Designing a minibinder against a cyclic nucleotide-binding protein

The target is a cyclic nucleotide-binding protein from Pseudomonadota, possibly a single domain of it.

Target sequence: MEHVGKDELIFEQGGVARCAYALAAGSIRIVQTGGDGRQVIIRFVAQGEMFGTVPLFTDHLFPADAIAAEPSLIFLWSEADFLALIDRYPRLSVNVVRIIGACLAEAQDRIRELSTQRAERRIAHAVLRLASKAERNAEGNMAIDIPLRRKDLAEVSGTTLHTASRTLAAWQKAGLLVSHEQRLVIHDLPAIGRISEDVDR

Starting binder: DEEAEELFEKADKVFDKMRKDNEKLAKEFEEAIEKGGDPDSEEFKKALKKLLKYQFKAYKKASMIQLQAELAQ

Predicted complex (target, then binder):
Amino acid sequence: MEHVGKDELIFEQGGVARCAYALAAGSIRIVQTGGDGRQVIIRFVAQGEMFGTVPLFTDHLFPADAIAAEPSLIFLWSEADFLALIDRYPRLSVNVVRIIGACLAEAQDRIRELSTQRAERRIAHAVLRLASKAERNAEGNMAIDIPLRRKDLAEVSGTTLHTASRTLAAWQKAGLLVSHEQRLVIHDLPAIGRISEDVDR
Amino acid sequence: DEEAEELFEKADKVFDKMRKDNEKLAKEFEEAIEKGGDPDSEEFKKALKKLLKYQFKAYKKASMIQLQAELAQ
């Protein structure tokens, strides 16, 4: 059992993996550095969770940094001891597989959020550009009527027709607009403006 | 940016497949254990280690895809 201080590096991306780790108390963040030098926090390790195990089954190179987010207590096992543990307790392997499944689901949800936000911003920008060229109707309100096919919006925004259609459906459900096959009626232009400027979620 | 959208779409399909494979694997192992298979047999232990190794490799691939998606935003 080892104590690690806040911001202490437990293992480094690219380092040789010889042990498995578990978090007894505190919090560990997993951080990857891309080829361009940018860093991304991939996830936090929860109390009782093992980490640093993946390279032992692959190429023995850590794919990320593990950094204590606060003062923490960790356990270590040699690779041999960890593999012997798995051999002895087959039900542990089923539990590990199910934990991996939960992690995959969380990662997929994150990827879908990133995809939605990026596409949504591009579509919002396109709608705002088209709305700025349209004259407001005689009623002088926020209902702007744009003659627009959904495939035209997809082309102008650099998205697929499927993505553009999904985005418009979601905004219609939220009351921001009404989408027709040949036209788009905007009811809440300021909300679309906020979406176009949203860079942080 | 067409490259980023293609990455997200491809990543989503890969995750769908990995999740389905993971759920099927977990269910098959649970059923084998419940049916009184010999968990101490060398054949069972060897098969289990091979499947765990596959699952960790899939998870490592998933982490790399997630990193690429995060950097593309």

Every structure and effect on binding described here is a computed estimate, and none has been measured.

The first round evaluates the binder edit D12E, and the predicted effect on binding is unfavorable. Binder Asp12 hydrogen-bonds to target Gln108 and forms a salt bridge with target Arg112, whereas the variant cannot be placed reliably. Glutamate keeps the charge but adds a methylene, so the site probably depends on the reach of the acid. The starting binder remains the parent sequence.

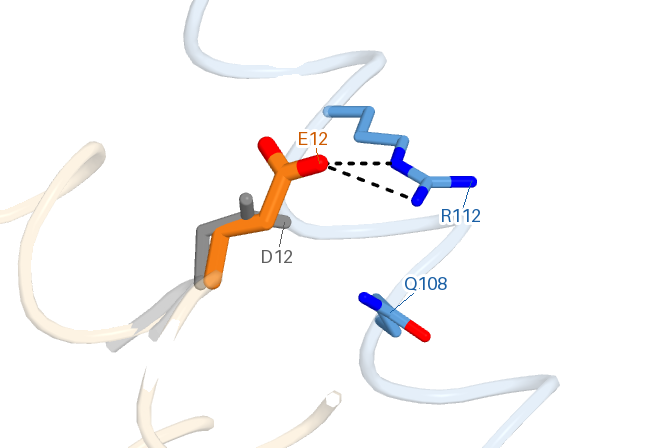
D12E beside target Gln108 and Arg112, with the old side chain gray, the new one orange and target residues blue. In every panel, a dashed line is a polar contact in that particular model; some don't hold up in repeat predictions, and the text doesn't count them.

With F8D, F29L and K49E introduced, predicted affinity falls sharply. In the parent, Phe8 lies against target Leu114 and Ser115, Phe29 meets target Val94, and Lys49 pairs with target Asp87. Glu49 would face a like charge, but with the variant's placement uncertain, no single edit can be blamed.

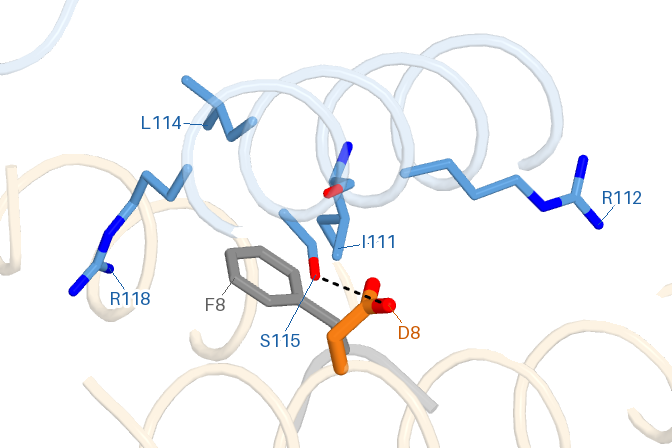
F8D with target Ile111, Arg112, Leu114, Ser115 and Arg118.

It seems that D12G, placed in the parent sequence, is very unfavorable to modelled binding. No dependable complex emerges. Glycine has no side chain to offer target Gln108 or Arg112 and tends to loosen helices, which may explain why it fares worse than glutamate.

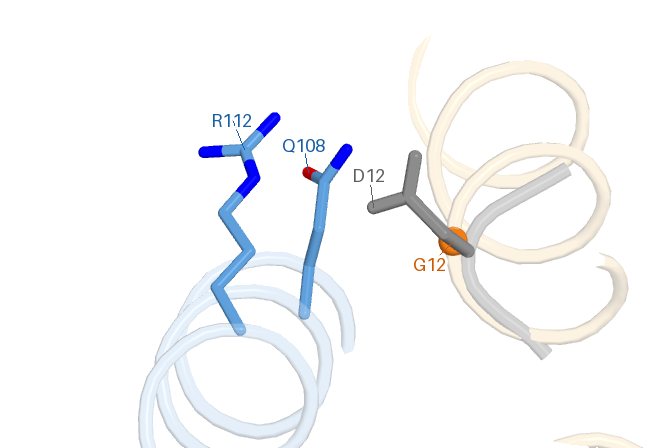
D12G with target Gln108 and Arg112.

N22M is evaluated next, and the computed call is unfavorable. Binder Asn22 hydrogen-bonds to the backbone of target Val97 and sits against Gly101. Methionine cannot donate that bond and settles on target Ile100 and Leu104, while binder Met18, Leu25 and Ala26 lose their contacts. A short polar anchor apparently serves better here than added hydrophobic bulk.

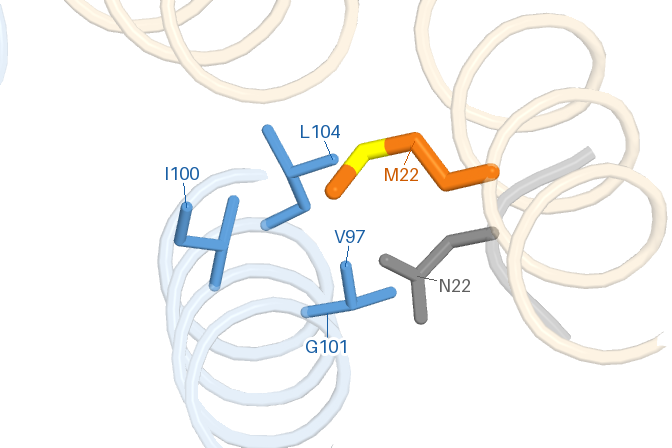
N22M with target Val97, Ile100, Gly101 and Leu104.

With K49R introduced, predicted affinity rises. Arginine keeps the salt bridge to target Asp87, and binder Lys45 now touches that residue too, although binder Asn22 and Leu25 lose their packing with target Val97. The broad guanidinium group may hold the carboxylate better than lysine's amine does. This variant becomes the parent sequence.

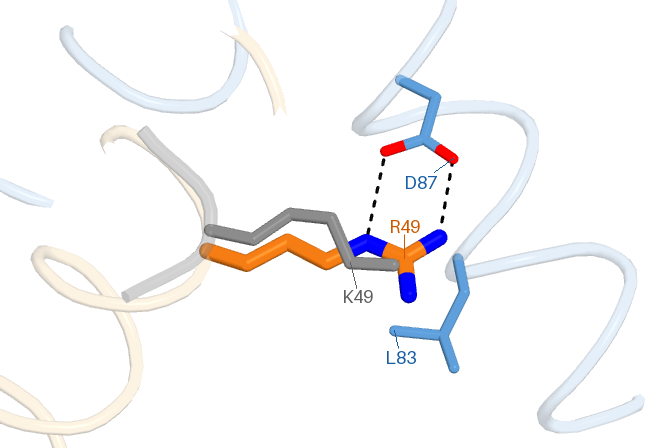
K49R with target Leu83 and Asp87.

In the new parent, L67Y appears strongly unfavorable to predicted binding. Binder Leu67 rests on target Gln32 and Val40. Tyrosine keeps Val40 and gains a hydrogen bond to target Asp36, but leaves Gln32. Elsewhere, some packing is gained, but binder Asp16 loses target Gln108 and Arg112, and binder Leu52 loses target Ile86. The larger ring may shift the binder at a cost the new bond cannot repay.

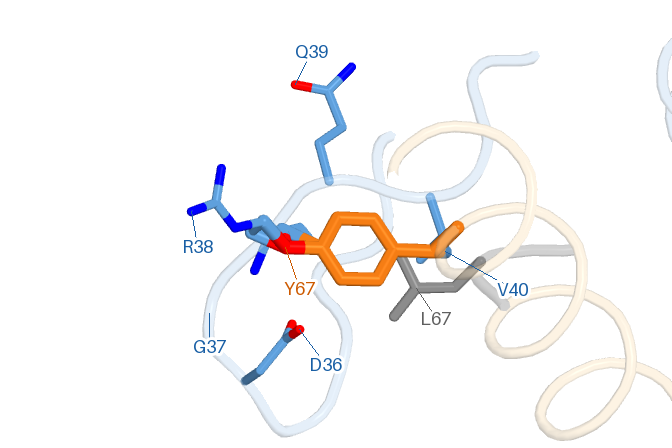
L67Y with target Asp36, Arg38 and Val40, the old binder laid onto the new pose.

D12H, R19Q and L48F are evaluated together, and the prediction is very unfavorable. Besides the acid at position 12, they replace Arg19, which lies along target Leu104 and Ala105 and hydrogen-bonds to Gln108, and Leu48, which meets target Pro90. The variant has no trustworthy placement. Losing Asp12 could suffice, so little is learned about the other edits.

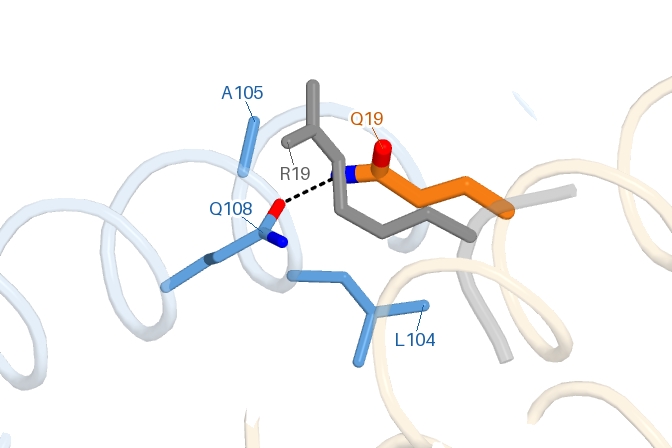
R19Q with target Leu104, Ala105 and Gln108.

With A4E, F8Q and K53A introduced, computed affinity rises. Binder Ala4 merely rests against target Arg118, whereas Glu4 forms salt bridges with Arg118 and Arg122. Gln8 keeps only target Ser115 from the wider footprint of Phe8, and Ala53 settles against target Phe57, which Lys53 only grazed. Binder Asp1 gains a backbone hydrogen bond to target Gly158, while binder Glu5 gives up Arg122. An acid plausibly suits this basic patch, but the credit cannot be divided. All three edits enter the parent sequence.

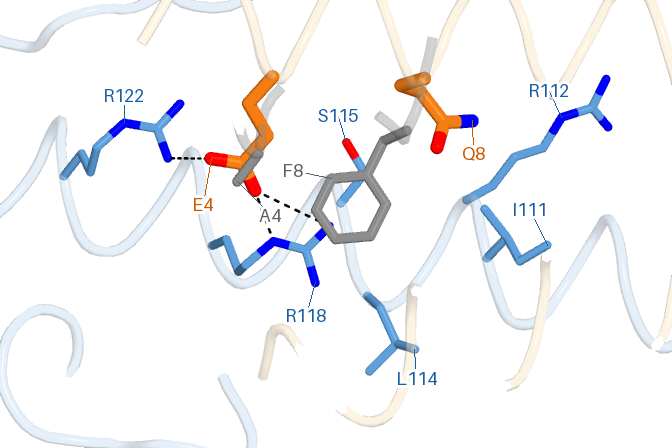
F8Q and A4E with target Leu114, Ser115, Arg118 and Arg122.

It seems that D1G and F56M together favor modelled binding. Gly1 keeps the bond to target Gly158, which needs no side chain. Met56 retains the contacts of Phe56 with target Thr53, Val54, Phe57 and Ile100, dropping Val96. Binder Glu5, Glu34 and Leu51 gain target Thr159, Arg91 and Val97 respectively, while contact with target Val94 is lost. Flexible methionine may let the helix settle differently, though neither edit is isolated. Both are carried forward.

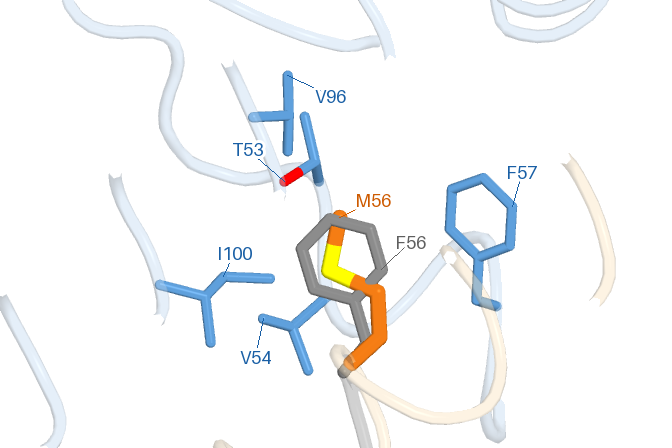
F56M with target Thr53, Val54, Phe57, Val96 and Ile100.

The next round evaluates Q8F, A62L and L67Y, and the computed call is strongly unfavorable. All add bulk: where Gln8 meets target Ser115, where Ala62 skims target Leu104, and where Leu67 meets target Gln32 and Val40. The resulting complex is too uncertain to interpret, but L67Y, already costly alone, is a reasonable suspect.

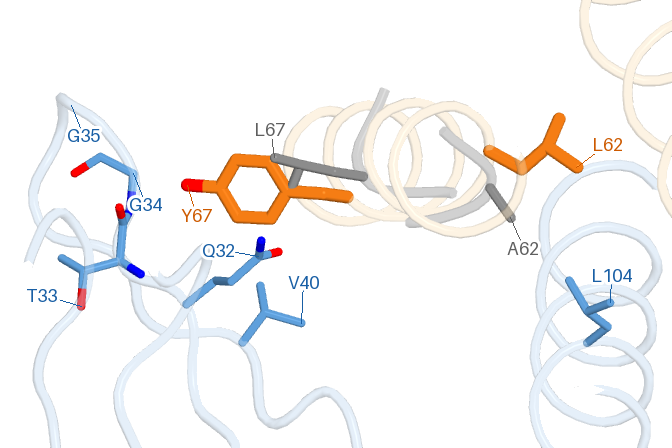
L67Y and A62L with target Gln32, Val40 and Leu104.

With E5D and D40E introduced, predicted affinity falls. Binder Glu5 hydrogen-bonds to target Thr159 and lies against Thr160, and the shorter aspartate scarcely reaches either. Binder position 40, a loop site with no lasting contact before, only brushes target Arg88, and binder Glu34 loses its salt bridge. Lost reach at position 5 is the likelier cause, though it is not tested alone.

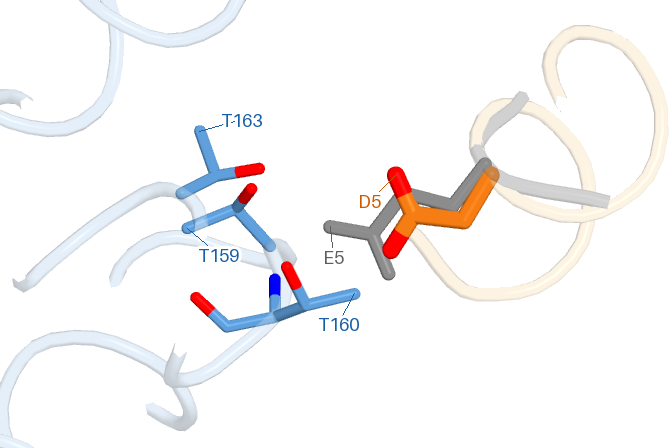
E5D with target Thr159, Thr160 and Thr163.

Placed in the parent sequence, G1D, N22Q and L51F appear very unfavorable to predicted binding. Asp1 loses the backbone bond to target Gly158, and Gln22 loses the one to target Val97, while Phe51 meets Val97 as leucine did. Binder Glu5 and Asp12 also lose hydrogen bonds. As with methionine, a longer side chain at position 22 seems to fit poorly, although the other edits may contribute.

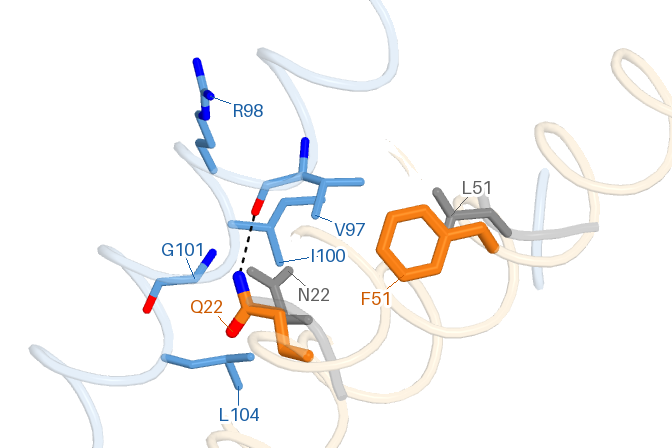
N22Q and L51F with target Val97, Ile100, Gly101 and Leu104.

D12N and R49F are evaluated as a pair, and the prediction is strongly unfavorable. No credible complex is obtained. Asparagine has the shape of Asp12 but no charge for target Arg112. Phenylalanine can replace neither the salt bridge from Arg49 to target Asp87 nor its hydrogen bond to the target's Leu83 backbone. Either loss might be decisive.

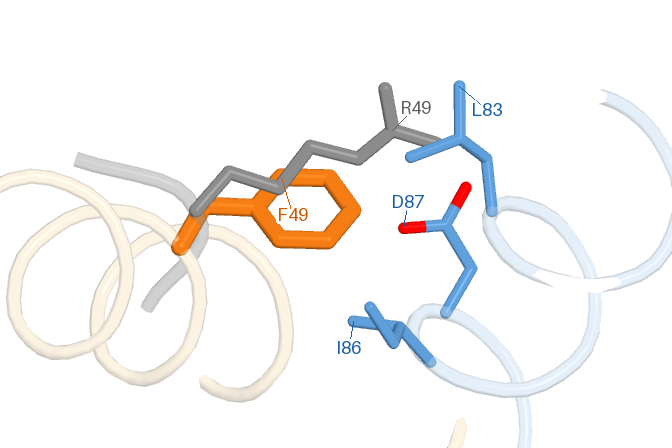
R49F with target Leu83, Ile86 and Asp87, the variant laid onto the earlier design's pose.

With E4F, R49K and K57E introduced, modelled affinity drops steeply, and the binder's position becomes uncertain. Phe4 removes the acid paired with target Arg122, and Lys49 undoes an earlier gain. Binder Lys57 only grazes target Phe57 and Thr58, but an acid there might be repelled by nearby target Asp59. These effects cannot be separated.

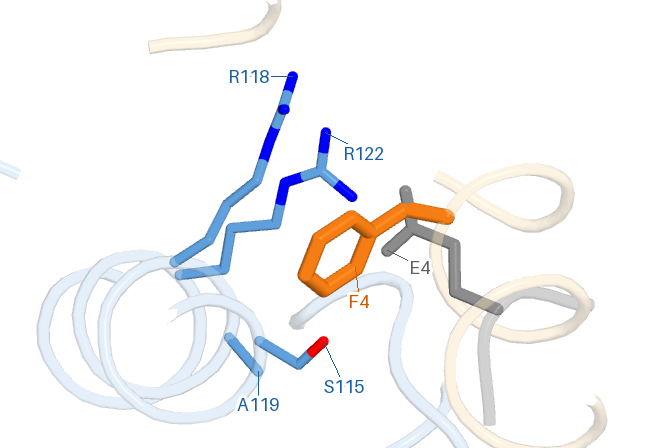
E4F with target Ser115, Arg118, Ala119 and Arg122.

It seems that P39L and L52I, placed in the parent sequence, are very unfavorable to predicted binding. Binder Pro39 lies in a loop, lightly touching target Pro90, while Leu52 nestles among target Phe57, Ile86, Ser93 and Val96. The variant is not placed reliably. Isoleucine's branch near the backbone may fit poorly, or losing proline may loosen the loop.

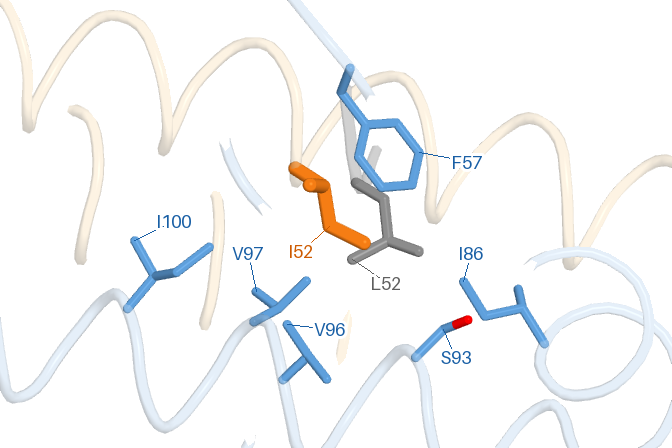
L52I with target Phe57, Ile86, Ser93 and Val96, the variant laid onto the earlier design's pose.

The best design carries D1G, A4E, F8Q, K49R, K53A and F56M. It is predicted to bind far better than the starting binder, with a confidently modelled interface.

Final binder: GEEEEELQEKADKVFDKMRKDNEKLAKEFEEAIEKGGDPDSEEFKKALRKLLAYQMKAYKKASMIQLQAELAQ

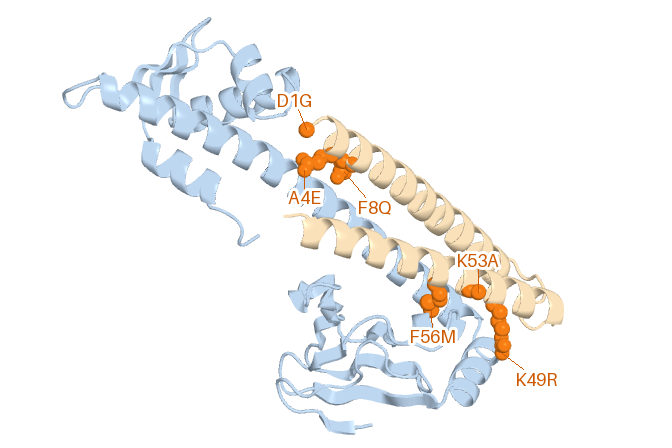
The final complex, with the target pale blue, the binder pale orange and the changed side chains as orange spheres.

The predictions favor a binder that covers the target's hydrophobic surface and anchors it with polar groups of the proper length. Single edits give the clearest evidence: aspartate at binder position 12 for target Gln108 and Arg112, asparagine at 22 for the target's Val97 backbone, arginine at 49 for target Asp87, and leucine over tyrosine at 67 for target Gln32 and Val40.

Combined edits suggest, less firmly, glutamate at binder positions 4 and 5 for target Arg122 and Thr159, and leucine at 52 and methionine at 56 around target Phe57. Binder Phe15, Tyr59 and Glu70 also carry the modelled interface, meeting target Ile111, Arg43 and Arg110 respectively, but were never varied. The predictions argue against removing paired charges, lengthening the side chains at 12 and 22, or adding an aromatic ring at 67. Even a chemically conservative edit can be costly when it changes a side chain's reach.